Sequence Variants of a Minibinder Against an OmpA-like Domain

The target was an OmpA-like domain-containing protein from Cellvibrionales.

Target sequence: MEIAGHTDSRGNDDYNLQLSSERAEAVCAFLIQNGVDATRLTAKGYGEQQPVASNEAESRRAQNRRVEMRFC

Starting minibinder sequence: PKFEIDGEEFELEAMEIMRIYSAFVFGEDAEGPDFRLRKLSDDEYSLEIKGKSKIMSKEEALKFILKIVIQLL

All structures and outcomes described here were computed rather than measured, with the effect of each substitution inferred from a model's assessment of the predicted interface.

1. The first round combined Met18→Ile in the binder's first helix with Leu72→Ile in its second. The starting design had no reliable placement on the target, so neither original residue had assignable contacts. The variant was predicted to bind worse. It could not be placed reliably either, which left the decline unexplained, and the starting design remained the current lead.

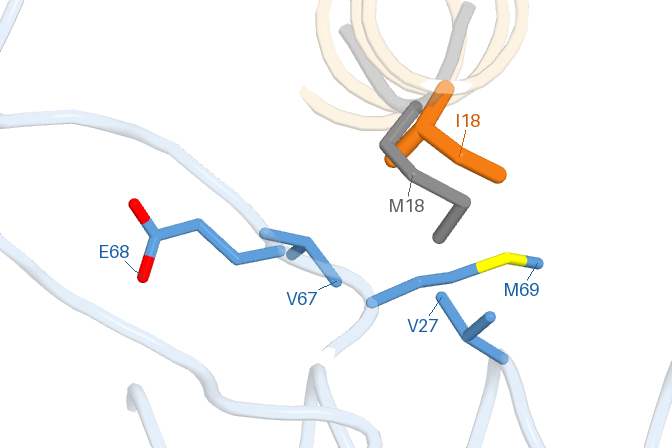
Binder substitution Met18→Ile, with the old side chain in gray, the new one in orange, and target residues Val27, Val67, Glu68 and Met69 in blue. Throughout, dashed lines are the polar contacts of just the one model drawn; the text follows the consensus of the predictions, so the two can differ.

2. Phe26→Glu put an acid in place of an aromatic ring in the binder's first helix, where contacts were likewise undefined. The predicted effect was negative. No dependable binding mode emerged, though the result suggested that a negative charge was a poor replacement for a large nonpolar group here.

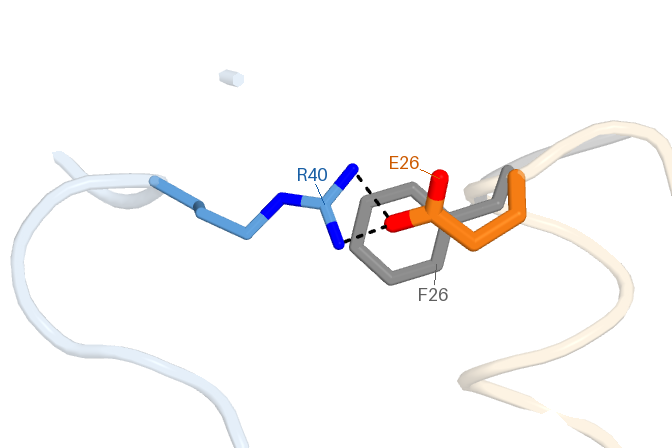
Phe26→Glu with target Arg40, the old binder superimposed on the new pose.

3. The same ring, still without known partners, was exchanged for a neutral amide by Phe26→Asn. This variant came out behind the starting design in the prediction. Its position on the target was also uncertain, but because asparagine is uncharged, loss of the hydrophobic ring was a simpler explanation for both results than charge alone.

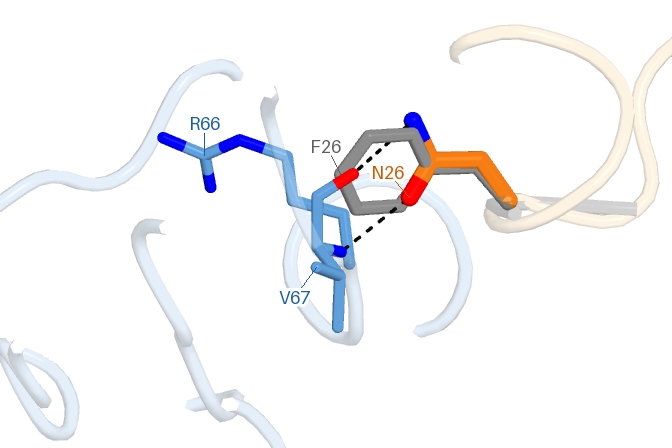
Phe26→Asn with target Arg66 and Val67, the old binder superimposed on the new pose.

4. Glu13→Ser, in a binder loop, was paired with Leu62→Lys, in the second helix; neither original residue had defined contacts. By the model, the variant was more likely to bind, and it became the current lead. The binder now adopted a well-defined pose, in which Lys62 lay against target Phe30 and Ser13 made no consistent contact. Lysine can rest its hydrocarbon stem on a ring while keeping its charge in water, which may have helped, although the two substitutions were never separated.

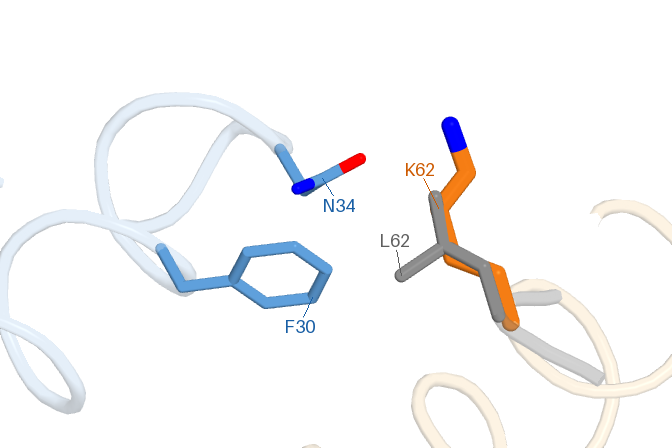
Leu62→Lys with target Phe30 and Asn34.

5. Phe26→Arg and Leu73→Tyr were made together. In the current lead, binder Phe26 rested on the helical target residues Arg23, Ala26 and Val27. The binder's terminal Leu73 nestled against target Met1, Val36 and Met69, and its backbone hydrogen-bonded to target Arg40. Predicted affinity was far lower, and the pose became uncertain. A positive charge beside target Arg23 could have been repelled, or tyrosine could have been too bulky for the leucine's site.

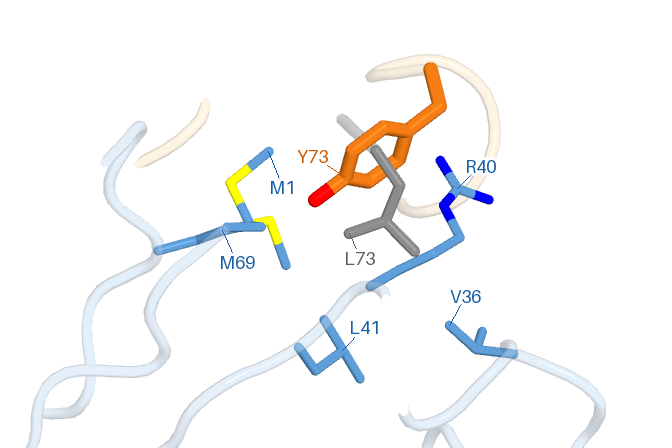
Leu73→Tyr with target Met1, Val36, Arg40, Leu41 and Met69, the variant superimposed on the earlier design's pose.

6. Met18→Ile was next combined with Leu66→Lys. Binder Met18 had contacted the target strand residues Val67 and Met69, while Leu66, in the second helix, had met target Phe30 and Asn34. The pair was predicted to bind much worse, and the model no longer settled on a binding mode. Branched isoleucine may have lacked methionine's reach, and lysine may have brought charge into a sheltered contact, but their shares of the loss could not be distinguished.

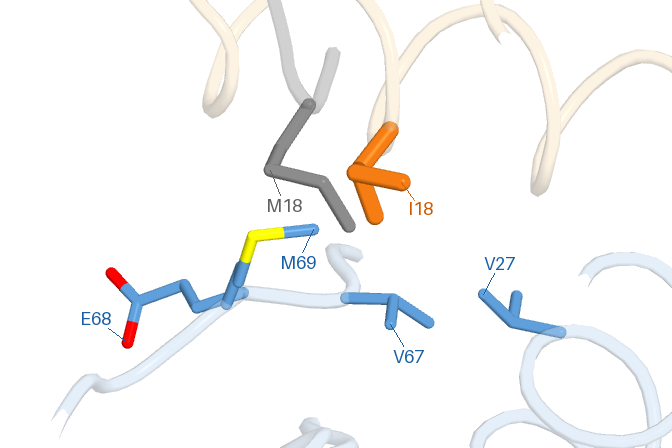
Met18→Ile with target Val27, Val67, Glu68 and Met69.

7. Phe24→Tyr and Val69→Phe enlarged one side chain in each binder helix. Phe24 had leaned on target Phe30, and Val69 had only grazed target Leu31 and Met69. The predicted effect was strongly negative. No trustworthy contacts remained to inspect. A ring at binder position 69 might have crowded the interface, or the added hydroxyl at position 24 might have been costly to bury.

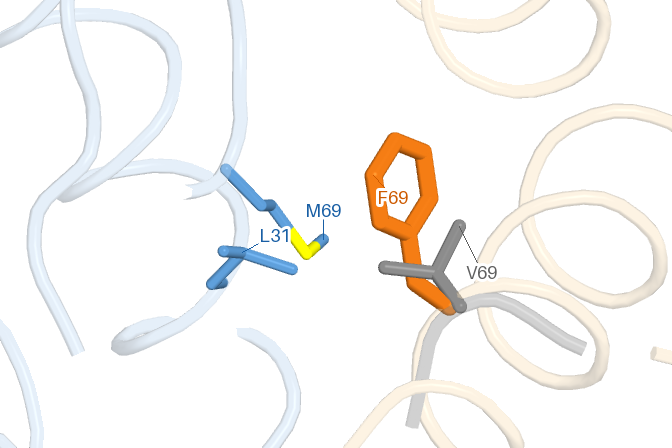
Val69→Phe with target Leu31 and Met69.

8. Tyr21→Ile altered a first-helix residue that lay against target Val27, Phe30 and Leu31 and hydrogen-bonded to the backbone of Val27 and Leu31. Predicted affinity was essentially unchanged, and the current lead was retained. Isoleucine only brushed target Val27 and Phe30, and binder Arg19 lost its hydrogen bond to the backbone of target Gln63. That these losses cost so little suggested that tyrosine's hydrogen bonds barely repaid the removal of its hydroxyl from water.

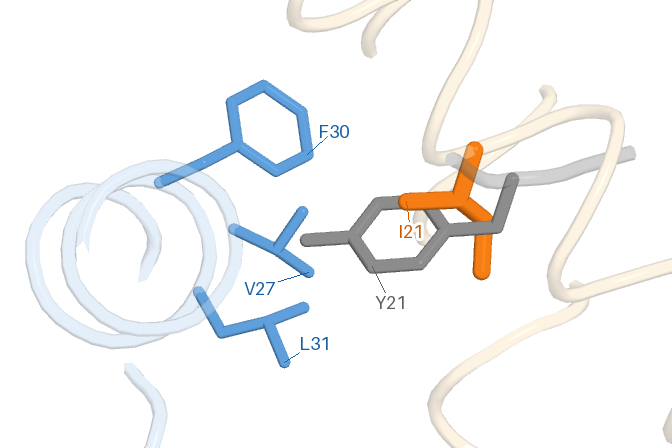
Tyr21→Ile with target Val27, Phe30 and Leu31.

9. Met18→Trp and Ser22→Phe placed aromatic rings one turn apart on the binder's first helix. Both original residues had touched target Val67, and Met18 had also reached target Met69. The variant came out far behind in the prediction and could not be positioned with confidence. Two large, rigid groups probably needed more room than the target strand allowed, although either alone might have been responsible.

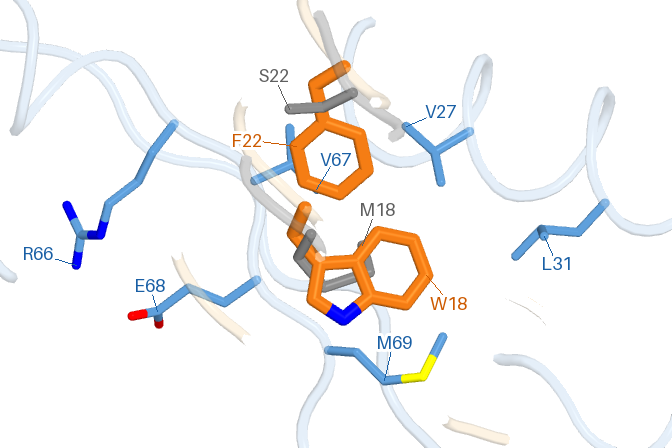
Met18→Trp and Ser22→Phe with target Val27, Leu31, Arg66, Val67, Glu68 and Met69.

10. Phe26→Met exchanged the ring lying on target Arg23, Ala26 and Val27 for a flexible nonpolar chain. The model judged this variant much less likely to bind, and gave it no reliable pose. Because the substitution stood alone, it indicated that hydrophobicity was insufficient at this position. The broad, rigid face of phenylalanine probably covered the helical surface in a way that methionine could not.

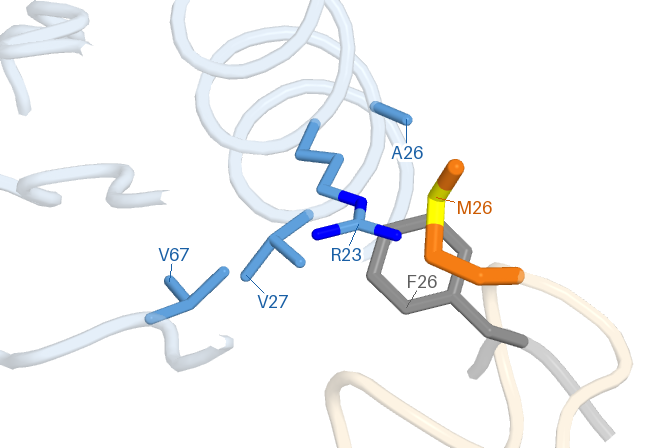
Phe26→Met with target Arg23, Ala26, Val27 and Val67.

11. Tyr21→Leu removed the binder ring that contacted target Val27, Phe30 and Leu31, along with its hydrogen bonds to the target backbone. Predicted affinity was higher, and the variant became the current lead. Leucine kept close contact with all three residues, unlike isoleucine in round 8. Branching farther from the backbone, it appeared to fit this nonpolar patch better, and it had no hydroxyl to bury.

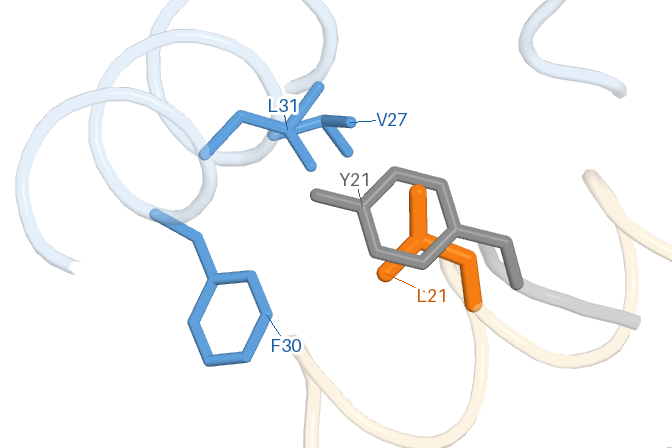
Tyr21→Leu with target Val27, Phe30 and Leu31.

12. Leu66→Ala and Leu73→Ser shortened two binder leucines, the first adjoining target Phe30 and Asn34, the second target Met1, Val36, Met69 and, through its backbone, Arg40. The variant was predicted to bind worse. Ala66 kept both partners, whereas Ser73 only skimmed target Met1, Val36 and Arg40. New contacts from binder Val25 to target Ala26 and from binder Val69 to target Leu31 did not compensate. Lost burial at the terminus was a plausible cause, though it was not tested alone.

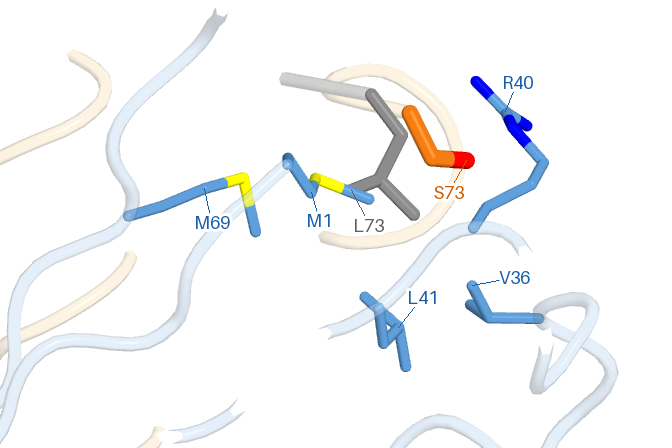
Leu73→Ser with target Met1, Val36, Arg40, Leu41 and Met69.

13. Phe26→Pro replaced the binder ring that covered target Arg23, Ala26 and Val27. In the prediction, this variant fell behind the current lead. Proline made no persistent contact, while the neighboring binder Val25 picked up target Ala26. Loss of the aromatic surface again seemed the likely cause, although the contacts did not clearly explain why the penalty was milder than methionine's had been in the previous lead.

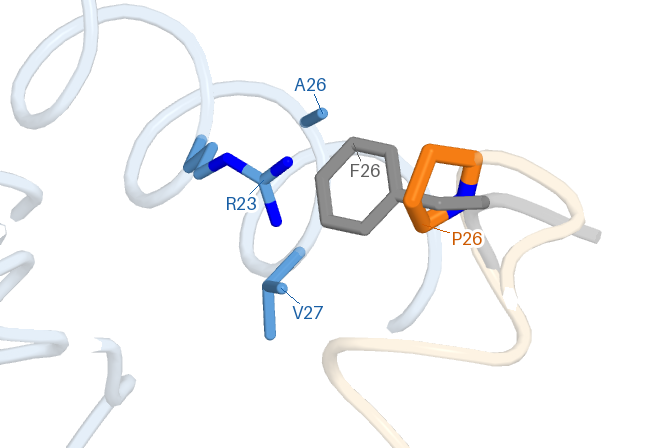
Phe26→Pro with target Arg23, Ala26 and Val27.

14. Ile5→Phe, in the binder's first strand, accompanied Phe24→Ile, in its first helix. Ile5 had made no regular contact with the target, while Phe24 had touched target Phe30. The predicted effect was positive, and both substitutions passed into the current lead. Neither new residue consistently engaged the target, and binder Ser22 lost its contact with target Val67, so the contacts did not explain the gain. Altered packing within the binder was one possibility.

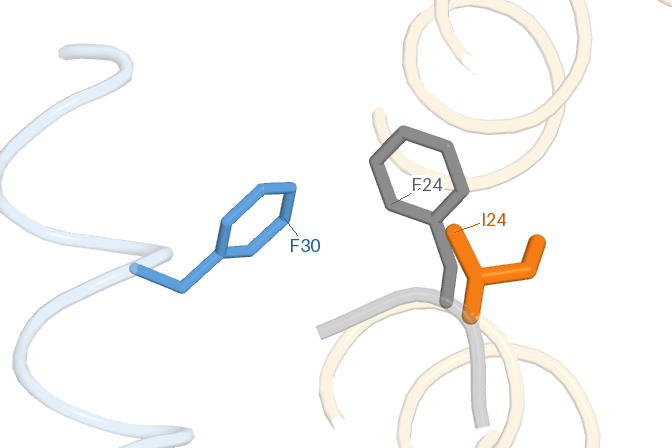
Phe24→Ile with target Phe30.

15. Leu21→Phe was combined with Leu72→Pro. In the current lead, binder Leu21 sat against target Val27 and Phe30, and Leu72 against target Met69. Predicted affinity was much lower. Phe21 kept its partners and added target Leu31, while Pro72 met target Phe71 instead of Met69. Binder Val69 and Ile70 gained target Met69 and Val36, respectively, but binder Arg19 lost its hydrogen bond to target Gln63. Proline may have distorted the end of the second helix, or the larger ring may have displaced the first.

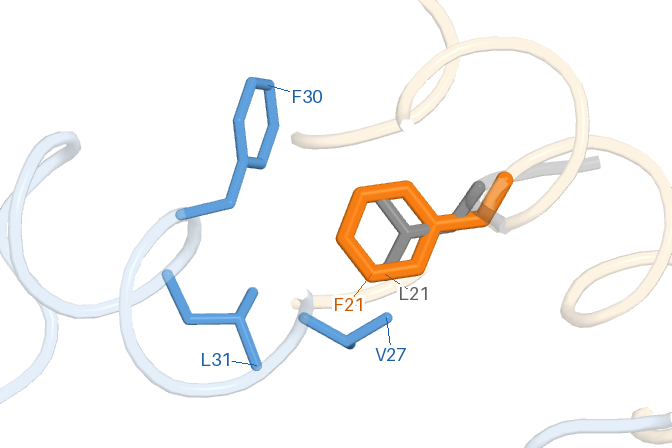
Leu21→Phe with target Val27, Phe30 and Leu31.

16. Glu28→Ile and Leu66→Val changed a binder loop residue that formed a salt bridge with target Arg23 and the leucine beside target Phe30 and Asn34. By the model, binding became less likely. Ile28 had no stable partner, whereas Val66 retained both of the leucine's. Binder Leu21 and Val69 gained target Leu31, and binder Val25 gained target Val27. The missing charge pair was the most visible explanation, although valine's shorter reach and lower helix propensity could also have contributed.

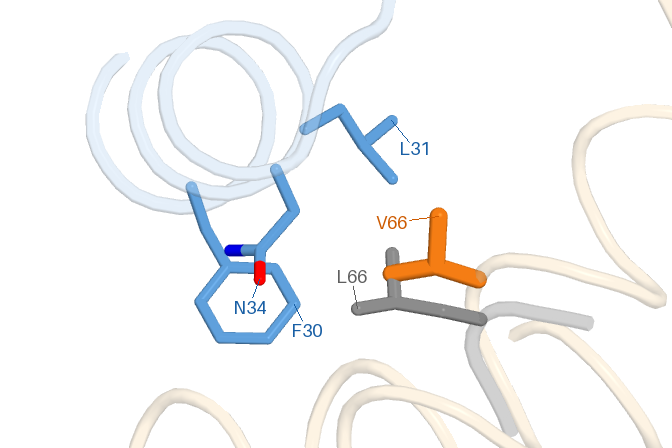
Leu66→Val with target Phe30, Leu31 and Asn34.

17. Arg19→Glu was paired with Leu72→Ala. Arg19, in the binder's first helix, had lain along target Gln63 and hydrogen-bonded to its backbone, while Leu72 had contacted target Met69. The variant was predicted to bind far worse. Glu19 made no lasting contact, and Ala72 only grazed target Phe71. Binder Leu73 also lost target Met69, although binder Ile70 gained target Val36. Glutamate cannot replace arginine as a hydrogen-bond donor, and alanine offers little nonpolar surface, so both ends of the interface may have suffered.

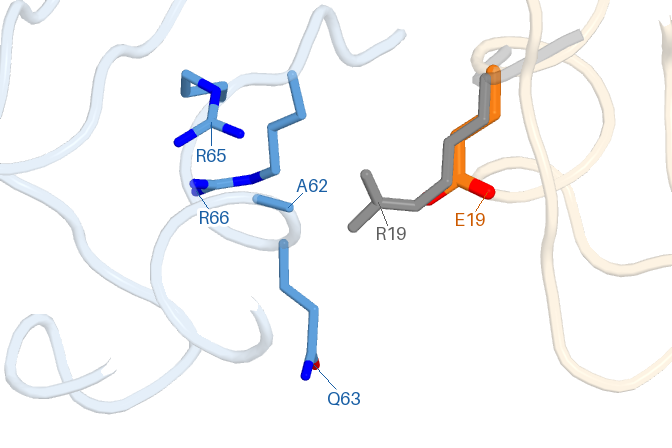
Arg19→Glu with target Ala62, Gln63, Arg65 and Arg66.

The best design overall was that of round 14, which carried Ile5→Phe, Glu13→Ser, Tyr21→Leu, Phe24→Ile and Leu62→Lys. It was predicted to bind far better than the starting design, with a confidently modelled interface.

Final sequence: PKFEFDGEEFELSAMEIMRILSAIVFGEDAEGPDFRLRKLSDDEYSLEIKGKSKIMSKEEAKKFILKIVIQLL

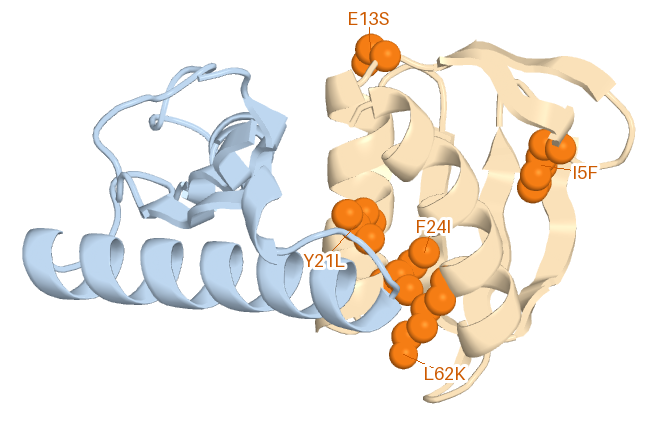
The final complex, with the target in pale blue, the binder in pale orange, and side chains that differ from the start as orange spheres.

The predictions favored a largely nonpolar binder face with closely matched side-chain shapes. The clearest preferences were for phenylalanine at binder position 26, over target Arg23, Ala26 and Val27, and leucine at position 21, against target Val27 and Phe30. Binder Val25, Lys62 and Leu66 also gathered around target Phe30. Paired substitutions gave less direct support to long nonpolar residues at binder positions 18, 66, 72 and 73, with Met18, Leu72 and Leu73 converging on target Met69. They similarly supported two polar links: binder Arg19 to the backbone of target Gln63, and binder Glu28 to target Arg23.

The predictions disfavored every replacement tried for binder Phe26. They also went against variants that included added aromatic bulk at binder positions 18, 21, 22, 69 or 73, shorter side chains at 66, 72 or 73, lysine at 66, or removal of either polar link. Extra contacts alone did not ensure higher predicted affinity, and at position 21 a well-fitting aliphatic side chain was preferred to a hydrogen-bonding aromatic one.